Biochemist: The target is an antibiotic biosynthesis monooxygenase from Actinomycetes: MSTLTLNVRFTAKPGREAELRDLLQGMIEPTLAESGCIRYELYLHPTDPSRMVLLEEWADADALDAHFRTPHLRALATAFQEVLVEPFQLRRFTEIE

The starting design is a 63-residue minibinder: GYESVKIIFAPDPKSKEVVVVIMFEKKDGTATVYPLPVPKSKITDDDYKKEDSPELAERLLNQ

This is the structural model for those sequences.
């Protein structure tokens, strides 16, 4: 079937913006090394430093499920609770143009 | 309102915790995602079989 493309939105608590950015930036290299990862890019909002987006592309649903079981994502679970104002928001698309 | 829930268990053999990723999904393809560290002692063998249970998701989120 087609690949999965995701837009994943993160919002940092006031004063925790650099910490969130560093956490997400640290995810890039290990996530790109996963066999099913096609794209994993971090984008920062140009005027609101609390808002960040990961643009992701995965080979299939199984690859995305495996990503959620990785040590590098597991390691961030507690940190996300501390630095995010709300749970992160994921939007799934079958294709990006 | 959400349309469905998905629960992913990510155990680490070297840890007494399991990271449980709970996703509340809507028809339009959006989801709210909670990655939760949960002590293994609070997860029963039967819980591991309930990958789409809203009742389990609520229990884990309310601990």
């Amino acid at each position: 079937m087609s690949t999965l493309t995701l837009n994943v939105r993160f919002t940092a608590k006031p004063g925790r913006e650099a910490e969130l950015r560093d956490l997400l930036q640290g995810m890039i290299e290990p996530t790109l090394a996963e066999s099913g990862c096609i794209r994993y890019e971090l984008y920062l909002h140009p005027t609101d430093p609390s808002r960040m987006v990961l643009l992701e592309e995965w080979a299939d649903a199984d690859a995305l499920d495996a990503h959620f079981r990785t040590p590098h994502l597991r390691a961030l679970a507690t940190a996300f609770q501390e630095v995010l104002v709300e749970p992160f928001q994921l939007r799934r698309f079958t294709e990006i143009e | 309102g959400y349309e469905s829930v998905k629960i992913i268990f990510a155990p680490d053999p070297k840890s007494k915790e399991v990271v449980v990723v709970i996703m509340f999904e809507k028809k339009d393809g959006t989801a709210t995602v909670y990655p939760l560290p949960v002590p293994k002692s609070k997860i029963t063998d039967d819980d591991y079989k309930k990958e789409d249970s809203p009742e389990l998701a609520e229990r884990l989120l309310n601990q």

How does it sit?

Structural biologist: Its third strand pairs with a target strand, with binder G29, A31 and V33 making backbone hydrogen bonds to target R92, L90 and F88. Side chains from its sheet also cover a helical stretch of the target, from D65 to Q81. All structures and binding changes here are computed predictions, not laboratory measurements.

Biochemist: What happens with the binder mutations D28M and A31Q?

Structural biologist: D28, in a loop, grazes target R91, while A31 pairs with target L90. This mutant is expected to reduce affinity and has no reliable placement on the target. Glutamine may crowd the paired strands, but either mutation could be responsible.

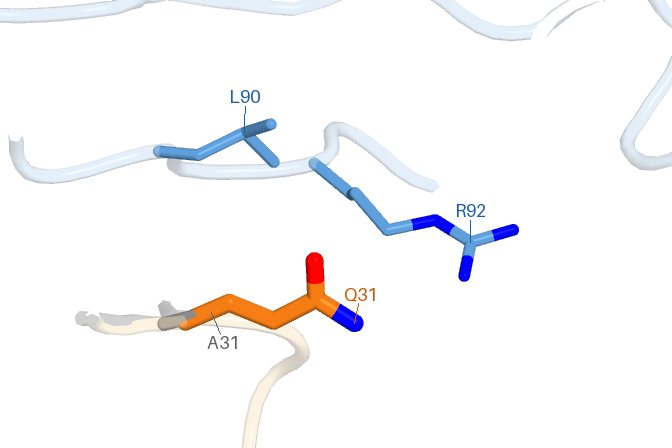
A31Q beside target L90 and R92, with the old side chain gray, the new one orange and target residues blue. Throughout, dashed lines are the polar contacts of just the one model drawn; the discussion ignores those that don't recur across predictions.

Biochemist: And P11Q?

Structural biologist: P11, in the loop after the first strand, only brushes target R74. A large reduction in affinity is expected, and the binding mode becomes uncertain. Proline's rigidity may hold that loop in shape.

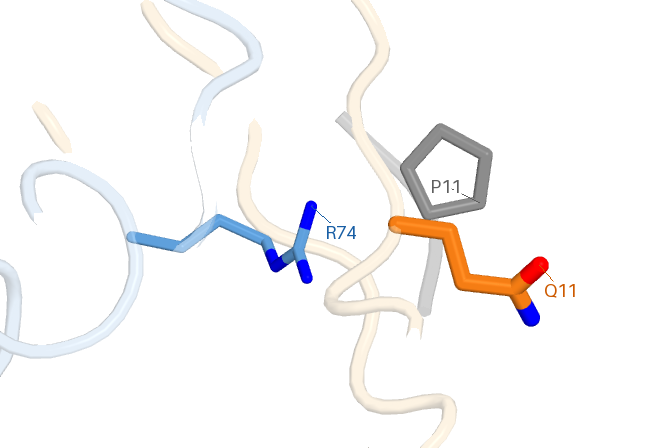
P11Q laid onto the earlier design's pose, near target R74.

Biochemist: What about F9D with D28Q?

Structural biologist: F9, on the first strand, hydrogen-bonds through its backbone to target R69, and D28 lies just against target R91. The pair is expected to reduce affinity sharply, with no dependable pose. Aspartate suits strands poorly and might unsettle the sheet, though its effect isn't isolated.

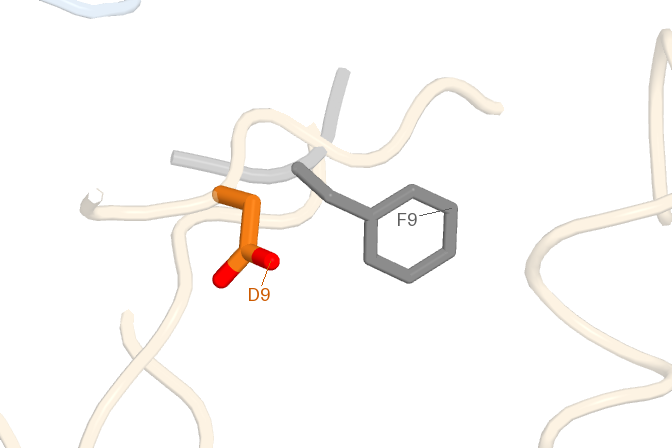
F9D laid onto the earlier design's pose, with no target residue near enough to draw.

Biochemist: What does M23F do?

Structural biologist: M23, on the second strand, rests against target F68. The mutation is expected to enhance affinity, so this mutant becomes the current lead. F23 keeps that contact, binder I8 now also reaches target D65, and binder K6 comes near the like-charged target R92. An aromatic ring probably fits against F68 more snugly than flexible methionine.

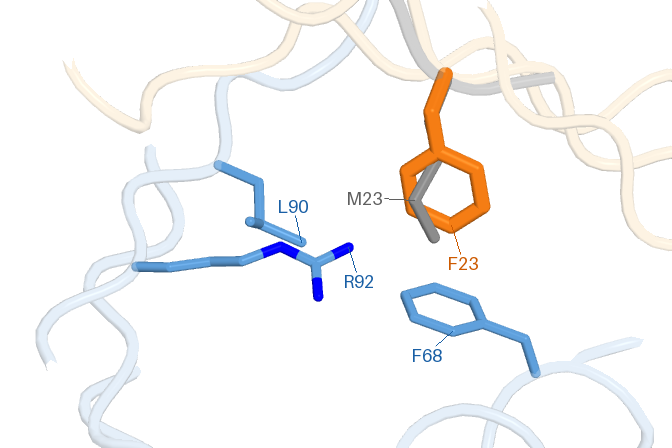
M23F with target F68, L90 and R92.

Biochemist: And I8M on that background?

Structural biologist: I8, on the first strand, lies against target D65, F68 and R69. Methionine is expected to reduce affinity. It touches the same residues, so the contacts don't explain the loss; perhaps branched isoleucine supports the strand better.

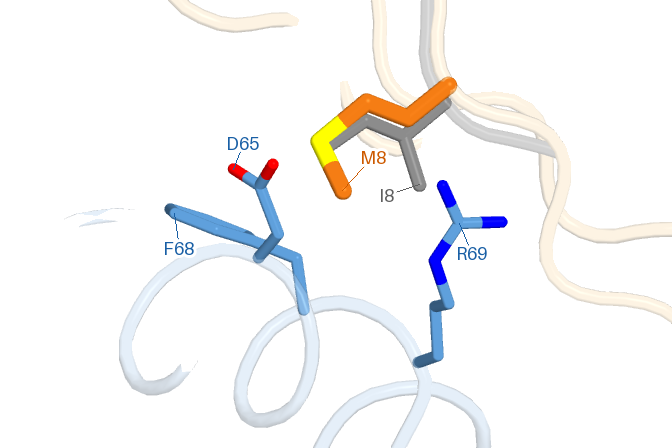
I8M with target D65, F68 and R69.

Biochemist: How about K6E with D12E?

Structural biologist: K6 forms a salt bridge with target D65 and sits near target R92. D12, in a loop, leans on target R74 and forms a salt bridge with it. Here affinity is expected to fall steeply, and no convincing pose emerges. E6 could repel D65, while the longer E12 might fit R74 less well.

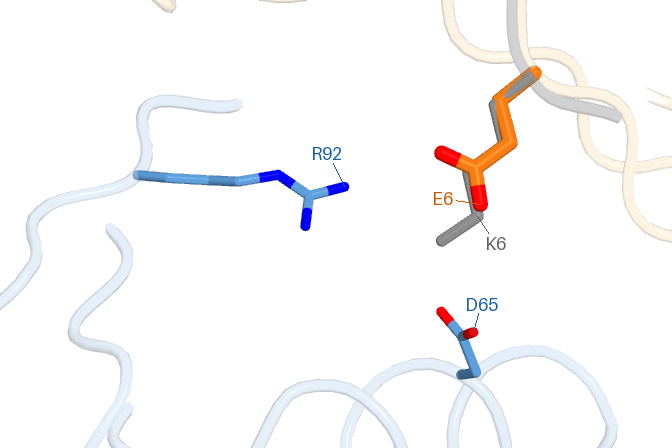
K6E laid onto the earlier design's pose, with target D65 and R92.

Biochemist: What about F23M with S53D?

Structural biologist: F23 contacts target F68, while loop residue S53 has no steady partner on the target. The combination is expected to reduce affinity. M23 still meets F68, but binder I8 loses target D65. This mirrors M23F, suggesting that the ring matters, although S53D may contribute.

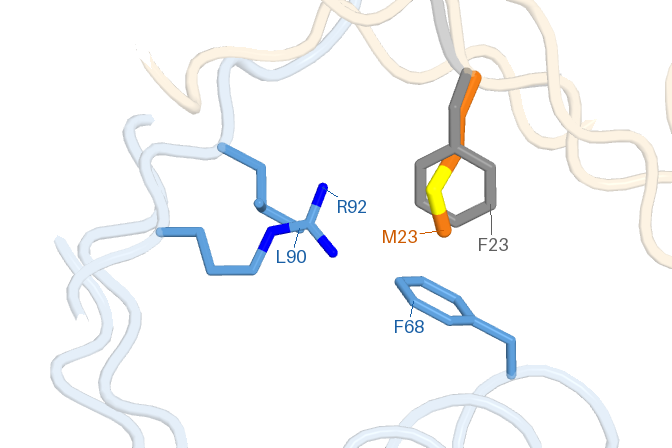
F23M with target F68, L90 and R92.

Biochemist: And V19D?

Structural biologist: V19, on the second strand, nestles against target R74 and A77. Aspartate is expected to reduce affinity greatly, leaving the binder's position unresolved. Despite the nearby arginine, this spot probably needs nonpolar packing, and burying a charge is costly.

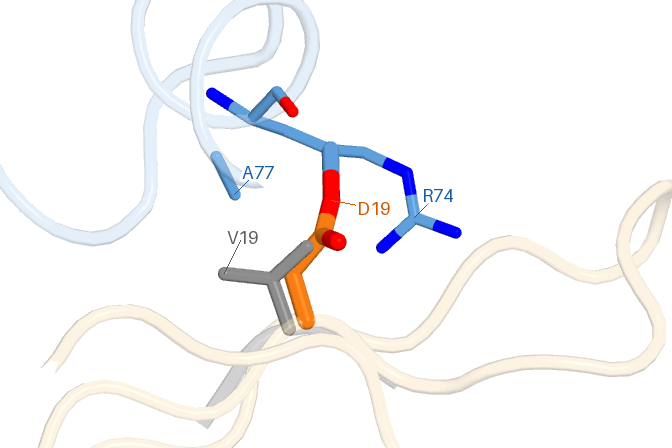
V19D with target R74 and A77.

Biochemist: What comes of T32R with T44S?

Structural biologist: T32, on the third strand, touches target P87 and Q89 and hydrogen-bonds to the latter. T44 is in a loop without lasting target contact. Reduced affinity is expected. R32 only skims target P87, F88 and Q89, and binder F9 loses its backbone bond to target R69. Losing threonine's compact fit is a plausible cause, though T44S can't be excluded.

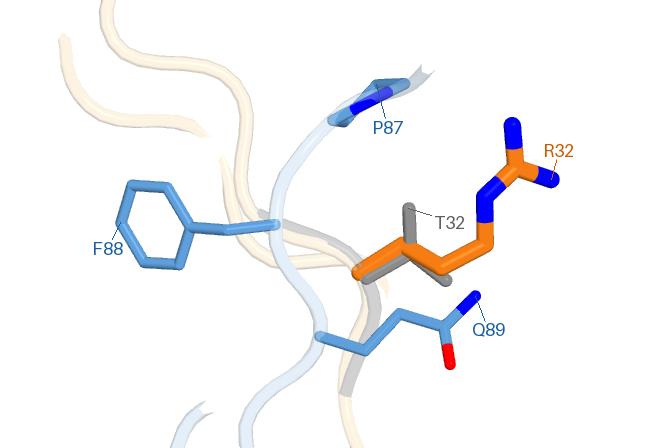
T32R with target P87, F88 and Q89.

Biochemist: And P35M?

Structural biologist: P35, further along that strand, sits against target A77, F80 and F88. Methionine is expected to enhance affinity and joins F23 in the current lead. It keeps those partners and adds target L73 and R74. Binder P11 gains a backbone hydrogen bond to R74, while binder P37 leaves A77. The longer, flexible side chain likely fills a hydrophobic pocket between the target's helix and strand.

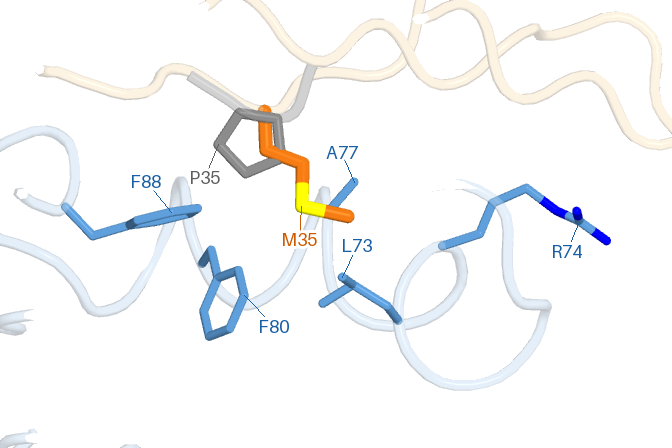
P35M with target L73, R74, A77, F80 and F88.

Biochemist: What about its neighbor, L36F?

Structural biologist: L36 makes only glancing contact with target A77 and Q81. Affinity is expected to stay about the same, so leucine remains. F36 settles against Q81 while binder M35 loses target R74, perhaps an even trade.

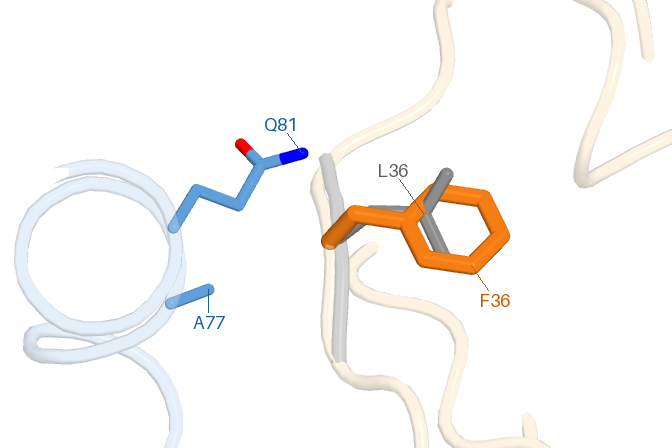
L36F with target A77 and Q81.

Biochemist: What does D12L do?

Structural biologist: D12 has both packing and a salt bridge with target R74. Leucine is expected to reduce affinity. It preserves the packing but cannot pair with the charge, which is the likely cost. Other contacts shift too: binder A10 trades target R69 for R74, and binder I8 loses target D65.

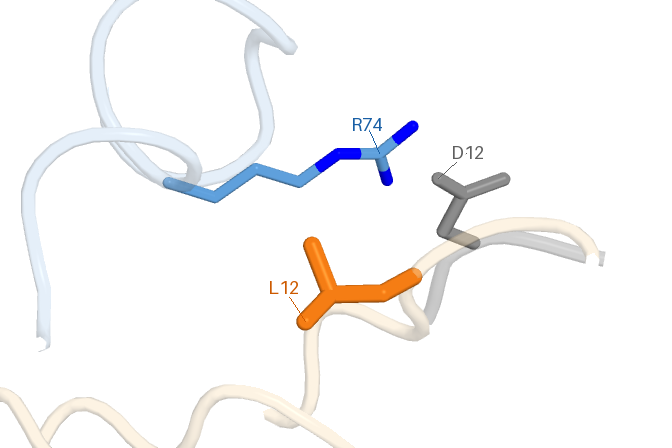
D12L with target R74.

Biochemist: And Y34L?

Structural biologist: Y34, on the third strand, lies against target P87. No appreciable change in affinity is expected, and tyrosine stays. Leucine also covers P87, suggesting that this contact doesn't need a ring.

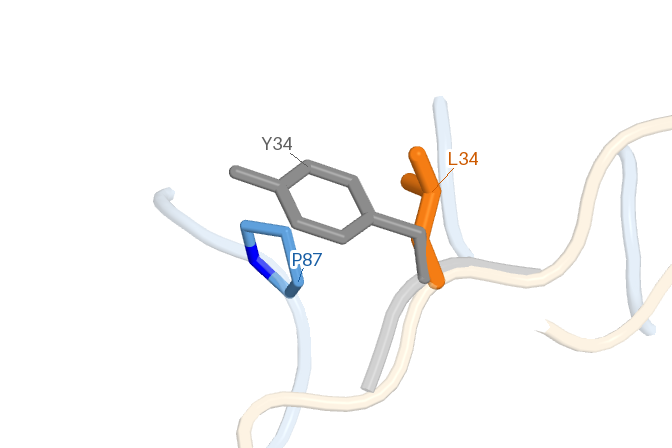
Y34L with target P87.

Biochemist: How does A10Y with M35W fare?

Structural biologist: A10, on the first strand, touches target R69, and M35 reaches target L73, R74, A77, F80 and F88. The mutant is expected to reduce affinity severely and can't be placed with confidence. Either bulky ring might overfill its space.

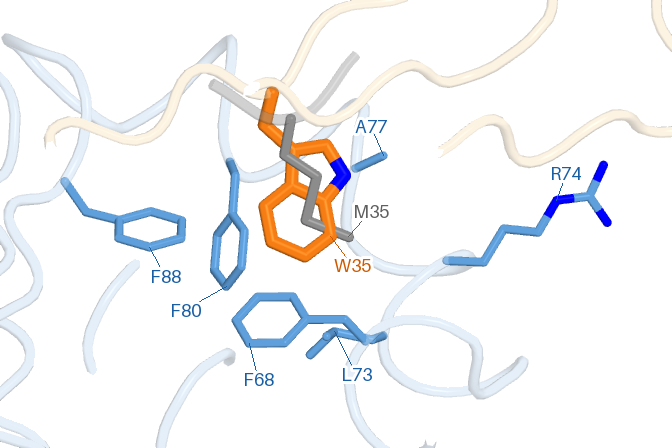
M35W with target F68, L73, R74, A77, F80 and F88.

Biochemist: And M35D alone?

Structural biologist: That replaces the same methionine, lodged between the target's helix and strand. A large drop in affinity is expected. D35 retains only target A77, and binder I8 loses target D65. A short, charged side chain seems ill suited to this largely nonpolar pocket.

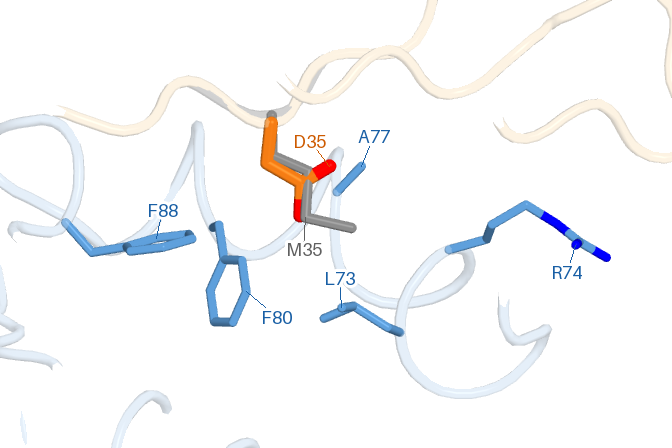
M35D with target L73, R74, A77, F80 and F88.

Biochemist: What about V21A with E51T?

Structural biologist: V21, on the second strand, contacts target F68, while loop residue E51 has no consistent target contact. Together the mutations are expected to enhance affinity, and both enter the current lead. A21 still touches F68, binder M35 gains F68 while losing target R74, and binder A10 picks up R74. The smaller alanine may let its neighbors close around F68, but the credit can't be divided between the two mutations.

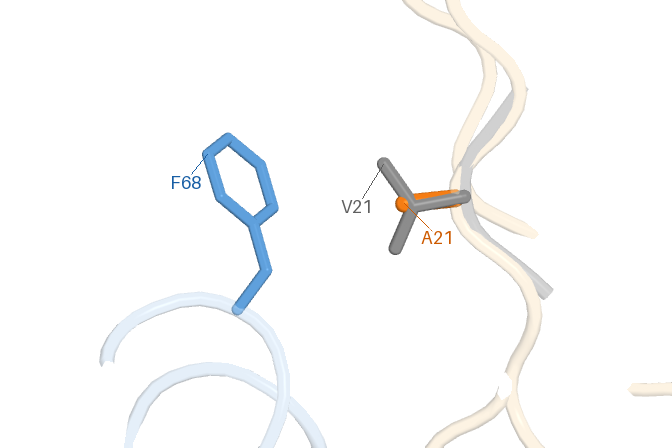
V21A with target F68.

Biochemist: What does D12L do in this setting?

Structural biologist: D12 still holds target R74 through packing and a salt bridge. Once again, leucine is expected to reduce affinity. The packing survives and no other contacts shift, which points more directly to the missing salt bridge.

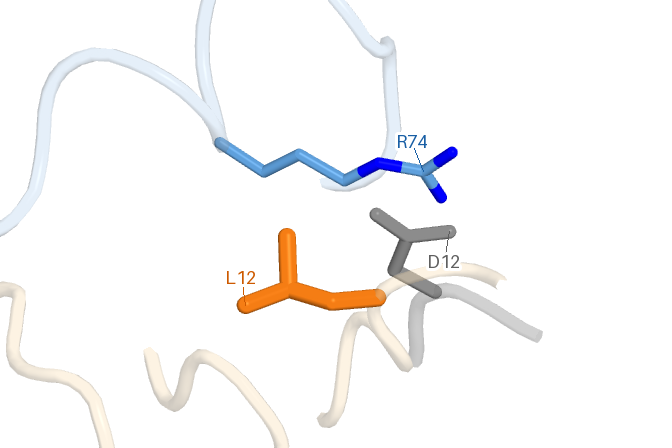
D12L beside target R74.

Biochemist: And K6E with I8Y?

Structural biologist: K6 pairs with target D65 close to target R92, and I8 spans target D65, F68 and R69. This mutant is expected to reduce affinity substantially. E6 forms a salt bridge with R92 instead, and Y8 keeps only D65. Binder A21 loses F68, and binder T30 loses target R91. The new bridge apparently can't offset the disrupted packing, though neither mutation is isolated.

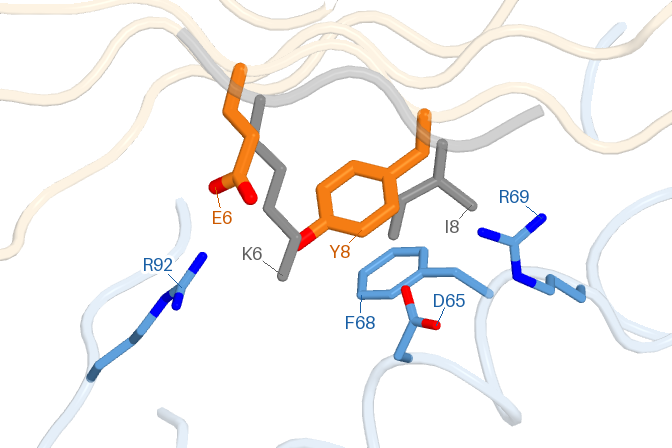
I8Y and K6E with target D65, F68, R69 and R92.

Biochemist: What about E25F?

Structural biologist: E25, on the second strand, forms a salt bridge with target R92. Affinity is expected to be essentially unchanged, so glutamate stays. F25 finds no steady partner, binder G29 loses its backbone bond to R92, and binder K6 no longer sits near that arginine. Relief of that repulsion may balance the losses.

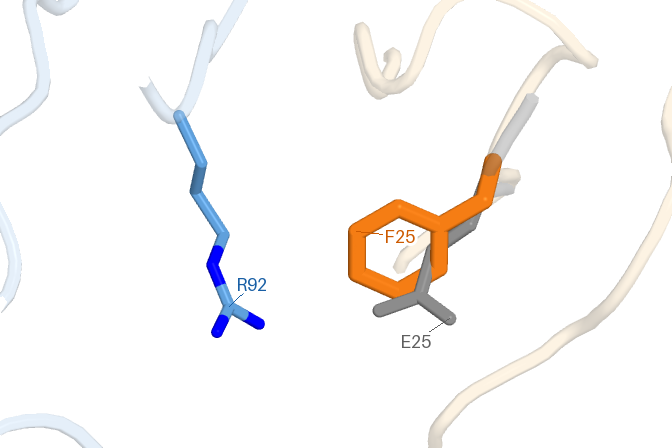
E25F with target R92.

Biochemist: Which design comes out best overall?

Structural biologist: The one carrying V21A, M23F, P35M and E51T, which together are expected to enhance affinity greatly over the start: GYESVKIIFAPDPKSKEVVVAIFFEKKDGTATVYMLPVPKSKITDDDYKKTDSPELAERLLNQ

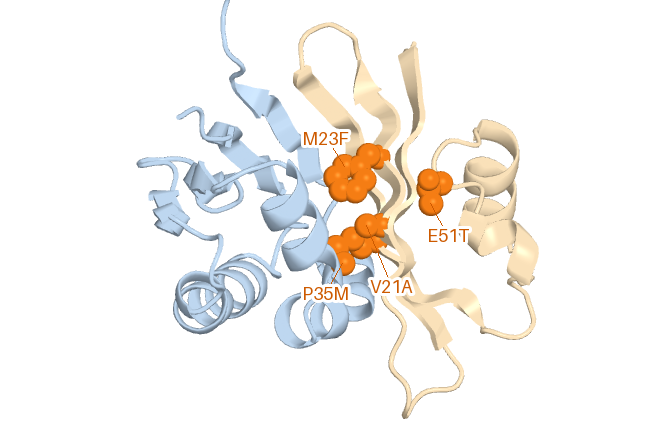
The final complex, with the target pale blue, the binder pale orange and side chains that differ from the start as orange spheres.

Biochemist: So what does this target want from a binder?

Structural biologist: The predictions favor a strand paired with target F88, L90 and R92, beside a nonpolar surface around target F68. On the binder, that means isoleucine at 8, phenylalanine at 23 and a flexible methionine at 35 reaching target L73, A77, F80 and F88. Alanine fits at 21, though it appears only alongside E51T. They also favor valine at 19, proline at 11 and an aspartate at 12 to pair with target R74. Double mutants offer less direct support for lysine at 6 facing target D65, alanines at 10 and 31, and threonine at 32.

Binder positions 25, 34 and 36 look more tolerant. The predictions argue against aspartate at 19 or 35 and against giving up the salt bridge to target R74, and, more tentatively, against bulky rings at 8, 10 or 35.